Designing a minibinder for a Daphnia phosphatase

A lone tyrosine sits on a loop at one end of this binding site. From there the surface runs past threonines and a glycine-rich turn, across helices lined with nonpolar side chains, to a glutamate at the far edge. It belongs to dual specificity protein phosphatase 23-like isoform X2 from Daphnia carinata.

The target sequence is: MCSTTPKNFSWLEDGKIAALAFPDKREDLEFLANHGIRYLVTLTKELKPNTEEVPALIVVNICVDDYCTFTMEQVQQFIGICEKALEENQGVAVHCRAGIGRTGTLLACYLCLLVLTPQPVGTCLNS

The starting design, a 65-residue minibinder, is: QSSFEELKEIKKEYVMSVVENMFEHEIENADEEEREKLERQLEKDKKLLSEVFEVLAEERYARNQ

A model of the two together, with the target as the first chain:
């Protein structure tokens, strides 16, 4: 019985990747977990939802400095999370506090992975 | 179906449009000084995304061939 959708939550790809504003209450985190999201990627070092109350979520911080863009290493970290989520048939959410453009940059990195990957391993694809 | 080139270009345009749309929303709400910073950041991020797209595409082609 999920009562509310998190603030500014939207799927970019249904069940796979979403964006939202800062999840500021437990119900927001529960919504994510209940809608198939396992990984929550945070873009600032000090924005921390109370994730201990929702242990099904794995929170990963990718901190980017002011006036800088992501490094290729940070992008590869994010892509690795996305690849793992696809293999597990689980979703990823990215939240931003103020700079929604940088969230868009990570979403676009996911889209690069998605559109160039023939098929995630989560289906019946053996050796 | 159309060529690999057409599909690849469509995919790249879609990826670029996502980041442009996200920045456009932020830029529309910014004052002039903040807008200039956001436009510079968008330019940098699009350059990064082009590199990411090329790396992933090259890797996928190499594995399939």
């Amino acid at each position: 019985m999920c009562s509310t959708t998190p603030k500014n939550f939207s799927w970019l790809e249904d069940g796979k990747i979403a964006a939202l504003a800062f999840p500021d209450k437990r119900e927001d985190l529960e919504f994510l977990a209940n809608h198939g999201i396992r990984y929550l990627v945070t873009l600032t070092k000090e924005l921390k939802p109370n994730t201990e109350e929702v242990p099904a979520l794995i929170v990963v911080n990718i901190c980017v400095d002011d006036y800088c863009t992501f490094t290729m290493e940070q992008v590869q970290q994010f892509i690795g999370i996305c690849e793992k989520a696809l293999e597990e048939n689980q979703g990823v959410a990215v939240h931003c506090r103020a700079g929604i453009g940088r969230t868009g940059t990570l979403l676009a990195c996911y889209l690069c992975l998605l559109v160039l990957t023939p098929q995630p391993v989560g289906t019946c694809l053996n050796s | 179906q159309s060529s690999f080139e057409e599909l690849k270009e469509i995919k790249k345009e879609y990826v670029m449009s996502v980041v442009e749309n996200m920045f456009e929303h932020e830029i529309e709400n910014a004052d002039e000084e903040e807008r200039e910073k956001l436009e510079r950041q968008l330019e940098k991020d699009k350059k990064l995304l082009s590199e990411v797209f090329e790396v992933l595409a090259e890797e996928r082609y190499a594995r399939n061939q």

All structures and binding effects here are model predictions, so experiments might show something different.

The binder meets the target with two helices. Residues numbered up to 65 below are the binder's, and those from 66 upward are the target's. Each trial alters the baseline, the best design so far, and its substitutions carry forward only if predicted binding improves.

Trial 1 makes K11E and H25Y in the first helix. K11 rests on target V115 and hydrogen-bonds to its backbone, while H25 has no consistent partner. Following these substitutions, the complex shows essentially unchanged predicted binding. E11 still touches V115 without the hydrogen bond, and Y25 reaches I100. The loss and gain may cancel, or both may be minor.

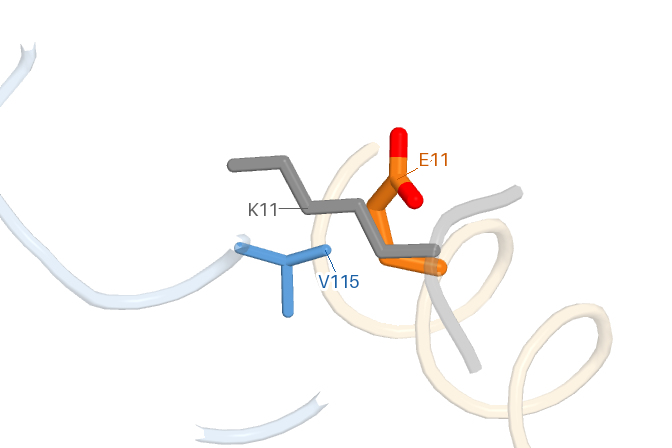
K11E beside target V115, with the old side chain gray, the new one orange and the target in blue. In every panel, a dashed line is a polar contact in that particular model; the text follows the consensus of the predictions, so the two can differ.

Trial 2 makes D45W and V52I in the second helix. D45 hydrogen-bonds to target T69 and T105, and V52 lies against M72 and V75. Predicted affinity declines from the baseline. The binder cannot be placed reliably, so its new contacts are unknown. A plausible cause is that tryptophan is too bulky for the polar spot between the threonines, though V52I may contribute.

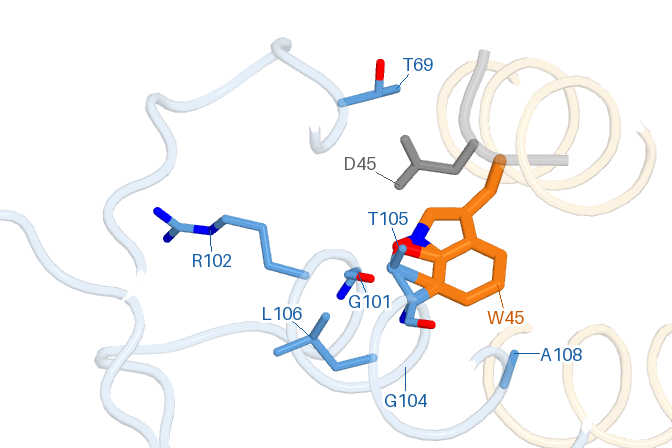
D45W among target T69, R102, T105 and A108.

Trial 3 pairs M22I with F53V. M22 contacts target I100 and G104, and F53 covers C112 and L116. Grafting the pair onto the baseline leaves its modelled grip about the same. I22 keeps methionine's partners, V53 retains only C112, and the binder's E26 loses a hydrogen bond to G101. The aromatic ring at 53 seems dispensable in this combination.

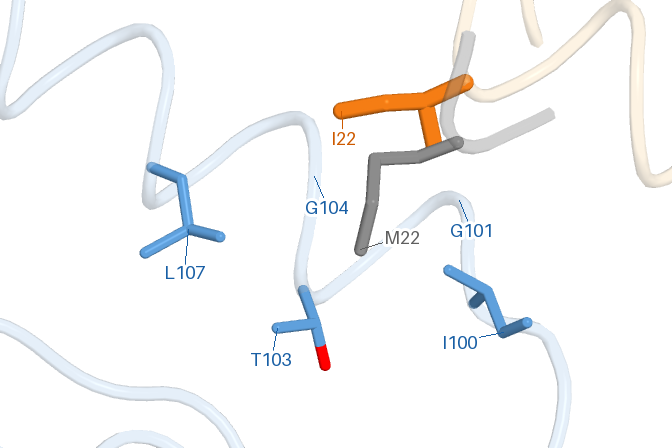
M22I near target I100, G104 and L107.

Trial 4 introduces E51L and R60H. E51 grazes target M72, while R60 forms a salt bridge with E83 and leans on L116. These substitutions have a roughly neutral influence on predicted binding. L51 settles against M72, and H60 gives up the bridge, only brushing L116 and T117. The added nonpolar contact might offset that loss.

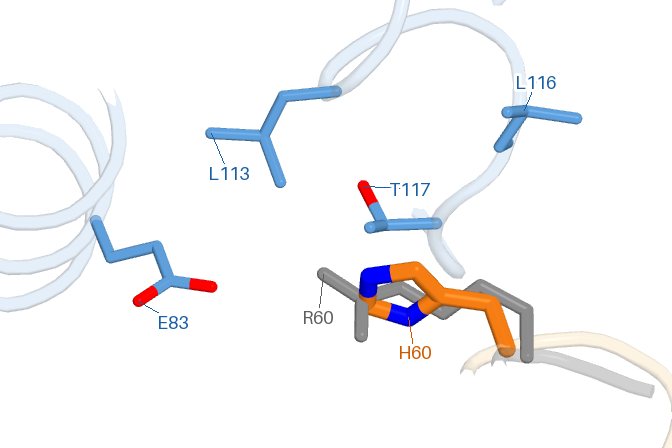
R60H with target E83, L116 and T117.

Trial 5 tries V52T and R60K, replacing the valine on target M72 and V75 and the arginine paired with E83. The modelled interface is plausibly as stable as before. T52 keeps V75, and K60 touches L116 without bridging to E83. Threonine's valine-like shape may explain its tolerance, and the bridge from position 60 again looks expendable.

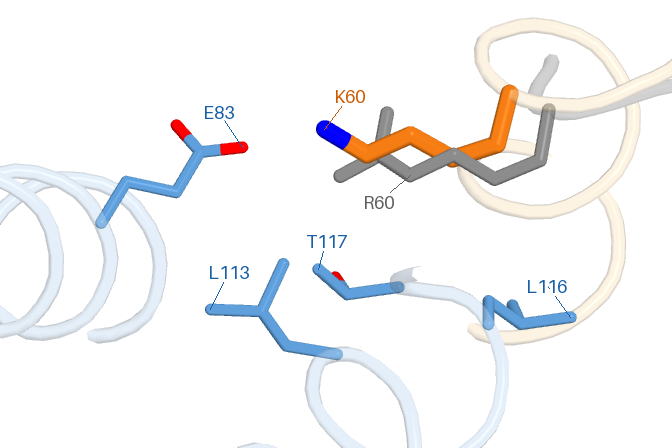
R60K with target E83, L113 and L116.

Trial 6 combines E26Q and L48E. E26 hydrogen-bonds to the backbone of target I100 and G101 in the glycine-rich turn, and L48 nestles among F70, M72 and V75. Following the change, the complex shows impaired predicted binding. No dependable bound arrangement emerges. Burying a charge among nonpolar residues is probably costly, and neutral glutamine may suit the turn's backbone less well, but the effects cannot be separated.

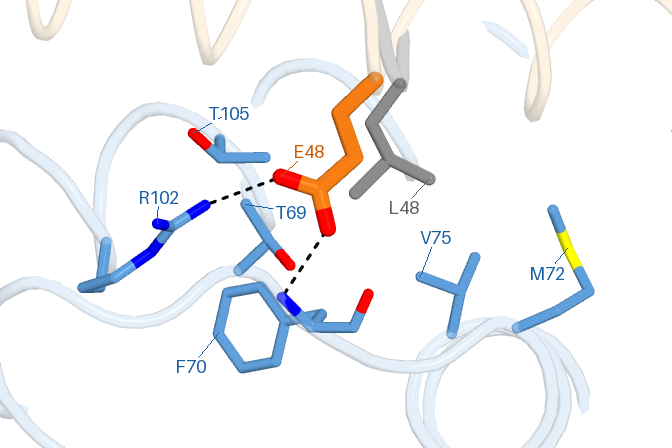
L48E among target F70, M72 and V75.

Trial 7 makes L7R and V19L in the first helix. L7 has no lasting target contact, and V19 touches T105. Predicted affinity improves over the baseline, so both substitutions are kept. R7 also stays off the target, whereas L19 spans T105 and A108. Nearby, the binder's L49 shifts from T105 toward C112, and E26 loses its hydrogen bond to I100. Leucine's longer reach likely fills the space better, although an indirect effect of R7 is possible.

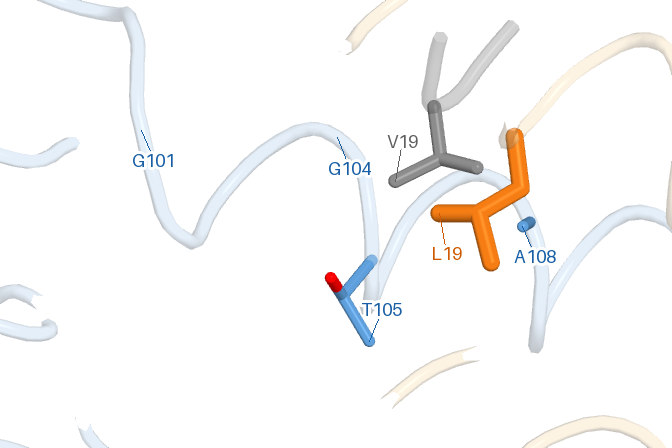
V19L beside target G104, T105 and A108.

Trial 8 brings N21G and D45S. N21 has no regular partner, while D45 bonds to target T69 and T105 and, in this baseline, forms a salt bridge with R102. Adding the pair improves the baseline's modelled grip, and both carry forward. G21 remains out of contact, S45 keeps the threonine bonds without the bridge, and E26 regains its bond to I100. Serine may supply the useful polar contacts without the cost of stripping water from a carboxylate, but its effect is not isolated.

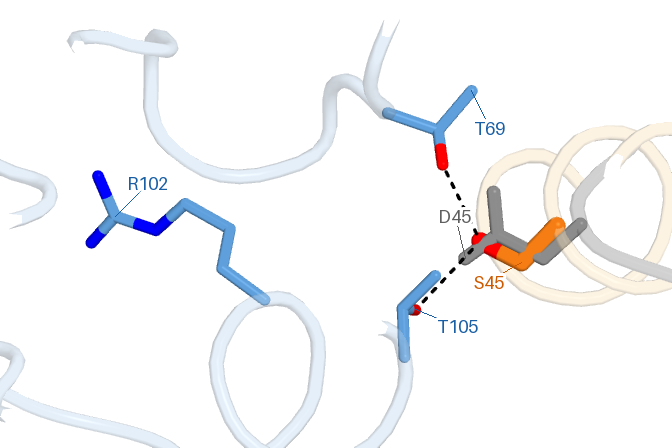
D45S with target T69, R102 and T105.

Trial 9 tests Y14E and R60E. Y14 lies on target V115, and R60 still engages E83 and L116. Together the substitutions have little influence on predicted binding. E14 leaves the interface, E60 rests on L116 and P118, and the binder's L56 picks up L113. This edge of the site appears forgiving, perhaps because charged tips can stay in water.

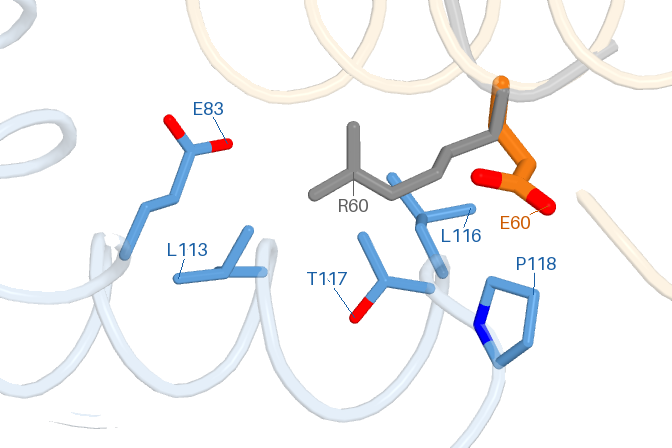
R60E near target E83, L116 and P118.

Trial 10 makes K44R and S45N. K44 skims target T69, and S45 hydrogen-bonds to T69 and T105. The resulting interface is predicted to be far less stable. Yet N45 bonds to the same threonines, and R44 merely grazes Y67 and T69, so the contacts do not explain the drop. Tight space at 45 would fit the serine and tryptophan results, but that remains a guess.

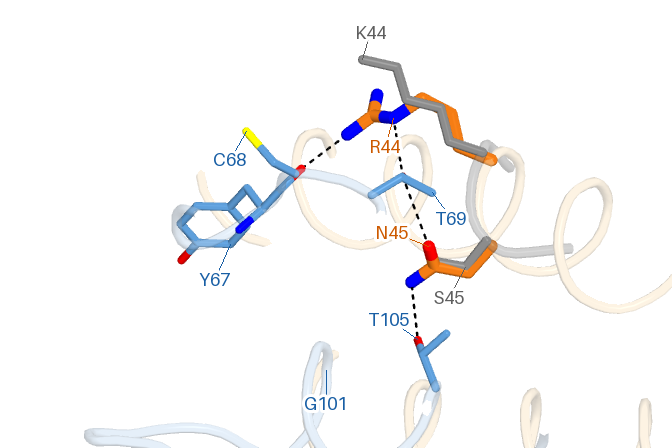
S45N and K44R beside target Y67, T69 and T105.

Trial 11 applies L38A and Q41E. Both original residues press on Y67, the target's loop tyrosine, and Q41 also hydrogen-bonds to the backbone of C68. Following these substitutions, the complex shows weaker predicted binding. A38 loses touch, E41 only brushes C68 and R102, and the binder's E34 also releases Y67. The side chains around this tyrosine seem to support one another.

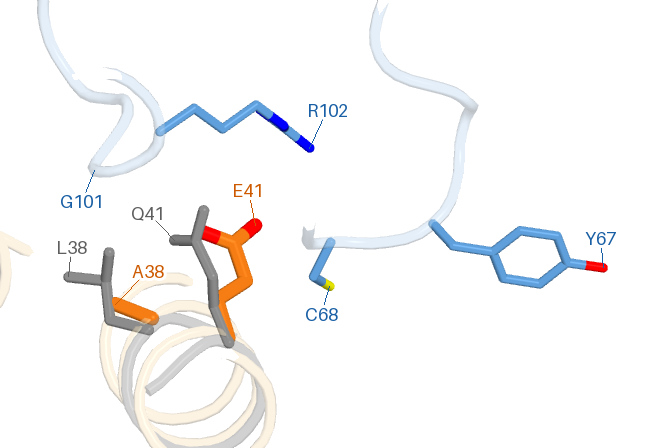
Q41E and L38A with target Y67, C68 and R102.

Trial 12 couples L48A with A57Y. L48 occupies the patch formed by target F70, M72 and V75, and A57 touches L116. Predicted affinity falls far below the baseline. Y57 still meets L116, but A48 scarcely reaches T69 and F70, and S45 loses its bond to T69. Leaving the hydrophobic patch uncovered is the likelier cause.

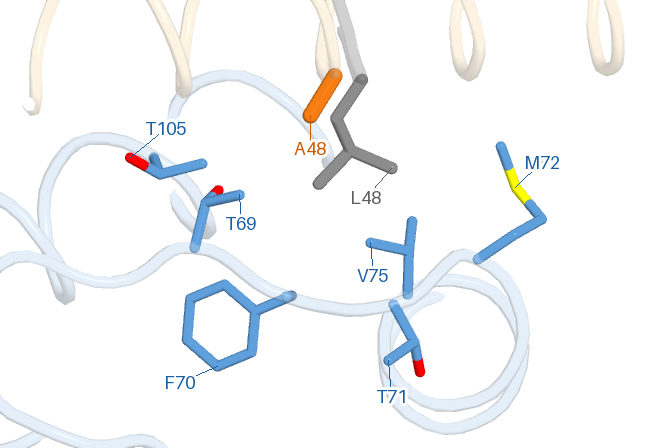
L48A among target T69, F70, M72 and V75.

Trial 13 makes Q41R and R60M, replacing the glutamine on target Y67 and C68 and the arginine on E83 and L116. Grafting these onto the baseline loosens its modelled grip. R41 bonds to the backbone of D66 and sits near the positive R102, while the binder's E34 and L38 come off Y67. M60 keeps L116. Since other replacements at 60 are tolerated, charge repulsion and the disturbed tyrosine contacts are the stronger suspects.

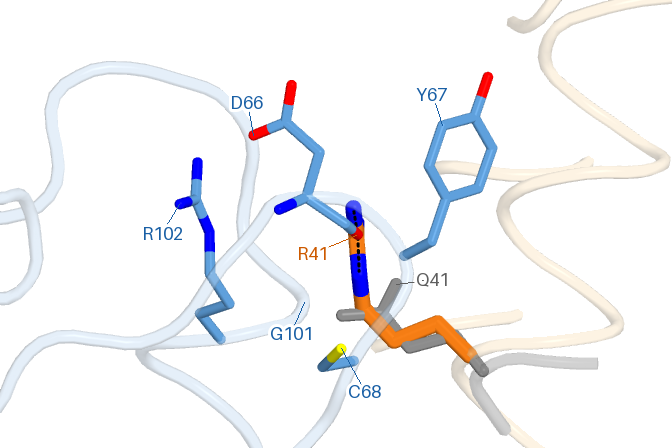
Q41R near target D66, Y67, C68 and R102.

Trial 14 introduces E26K and L49F. E26 accepts a backbone hydrogen bond from target I100, and L49 fits against A108, C109 and C112. The pair strongly disfavors predicted binding. K26 has no stable contact, and F49 holds only C112. Either could be responsible: lysine's charged tip cannot accept that bond, and a rigid ring may fit poorly against the target helix.

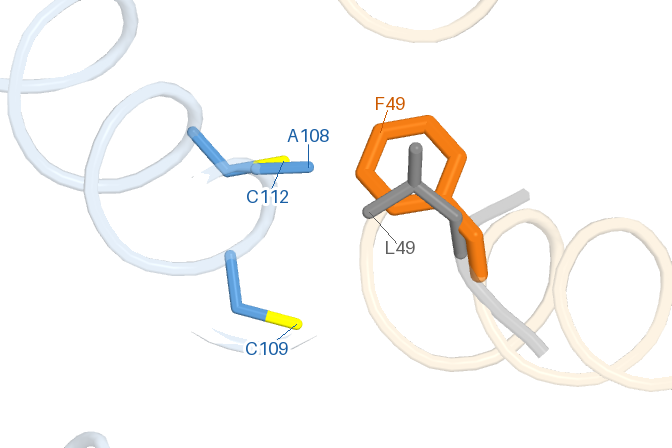
L49F against target A108, C109 and C112.

Trial 15 tries L19I and K44I. L19 contacts target A108, and K44 lightly touches T69. The modelled interface is plausibly less stable afterward. I19 keeps A108 and I44 sits more firmly on T69, but the binder's L38 and Q41 lose their hold on the tyrosine loop. That more distant loss may outweigh the local gain.

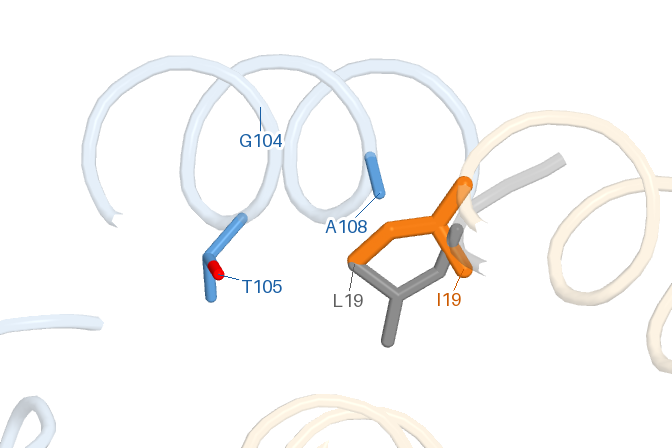
L19I beside target G104, T105 and A108.

Trial 16 combines E34D and L48Q. E34 lies against target Y67 and hydrogen-bonds to it, while L48 covers F70, M72 and V75. Following the change, the complex shows reduced predicted binding. The shorter D34 misses Y67. Q48 stays on F70 and bonds to its backbone but abandons M72 and V75, and S45 loses its T69 bond. The new polar contact apparently cannot repay these losses.

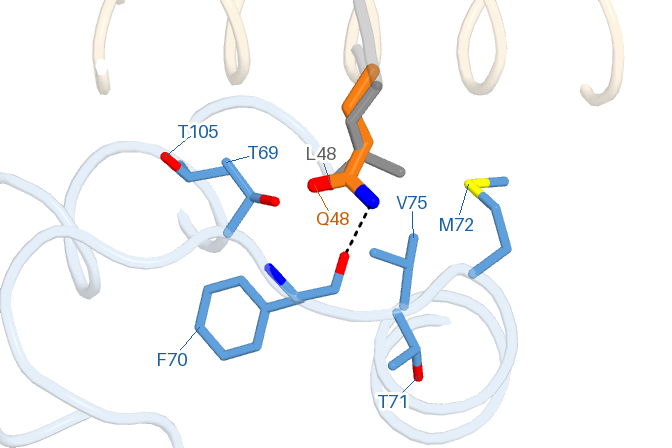
L48Q with target F70, M72 and V75.

Trial 17 makes L38F and E51F, at positions touching target Y67 and M72 respectively. Predicted affinity shows no real departure from the baseline. Each phenylalanine keeps its predecessor's partner, and the binder's L56 gains L113. Larger rings seem to be accommodated here without adding much.

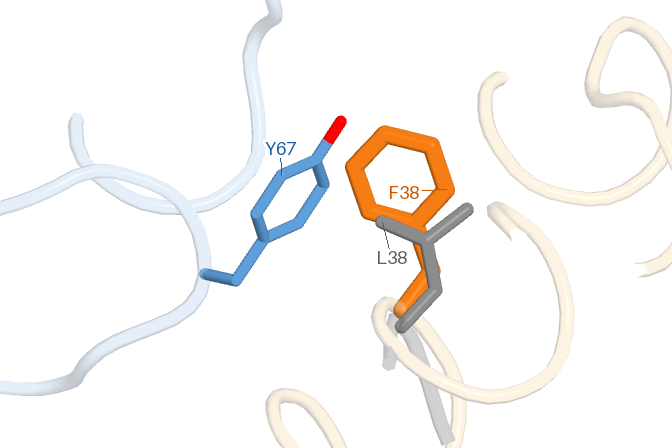
L38F beside target Y67.

Trial 18 swaps neighboring charges with E59R and R60E. E59 has no persistent contact, while R60 bridges to target E83 and leans on L116. Grafting the swap onto the baseline tightens its modelled grip, and both substitutions are kept. R59 takes over the salt bridge, E60 lies on L116 and T117, and L56 gains L113. Because R60E brings no benefit alongside Y14E, position 59 may offer a better approach to E83, though the swap could work as a unit.

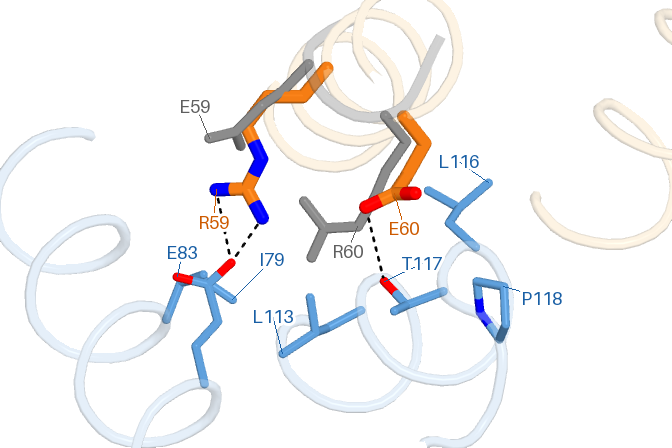
R60E and E59R near target E83, L116 and T117.

Trial 19 makes L56K and R63Y. L56 sits among target I79, C112 and L113, and R63 is off the interface. These substitutions disfavor predicted binding. Y63 finds no partner. K56 leaves I79 and C112, touches L113 and L116, and pairs with E83 in place of R59. The binder probably sacrifices nonpolar packing just to exchange one salt bridge for another.

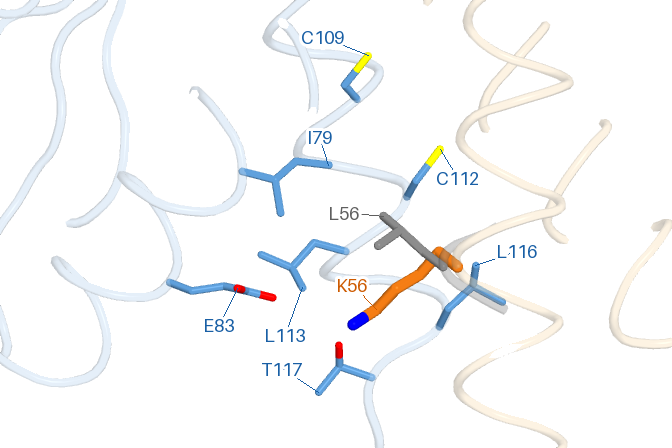
L56K among target I79, E83, C112 and L113.

The best design is the baseline from trial 18, carrying L7R, V19L, N21G, D45S, E59R and R60E. Its interface is confidently modelled, and its predicted binding is far better than that of the starting design.

Its sequence is: QSSFEERKEIKKEYVMSVLEGMFEHEIENADEEEREKLERQLEKSKKLLSEVFEVLAEREYARNQ

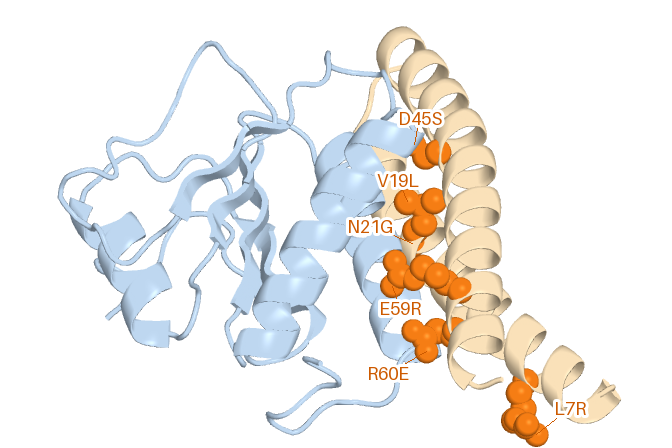
The final complex, with the target pale blue, the binder pale orange and side chains that differ from the start as orange spheres.

For this target, the predictions favor a nonpolar core with carefully placed polar contacts around it. Leucine at binder position 48 covers target F70, M72 and V75, and every pair that makes it smaller, polar or charged fares worse. Leucine is also favored at 19, 49 and 56, facing the target helices around A108, C112 and I79. Positions 22, 51, 52, 53 and 60 tolerate some variation.

Among the polar contacts, the predictions favor a small serine at 45 between target T69 and T105, glutamate at 26 against the backbone of I100, and arginine at 59 paired with E83. Target Y67 is best held by the binder's E34, Q41 and a sizeable nonpolar residue at 38. Because the substitutions come in pairs, each preference is an inference. On that evidence, avoid larger side chains at 45, an aromatic ring at 49, positive charge at 26, 41 or 56, and changes that pull the binder away from the tyrosine loop.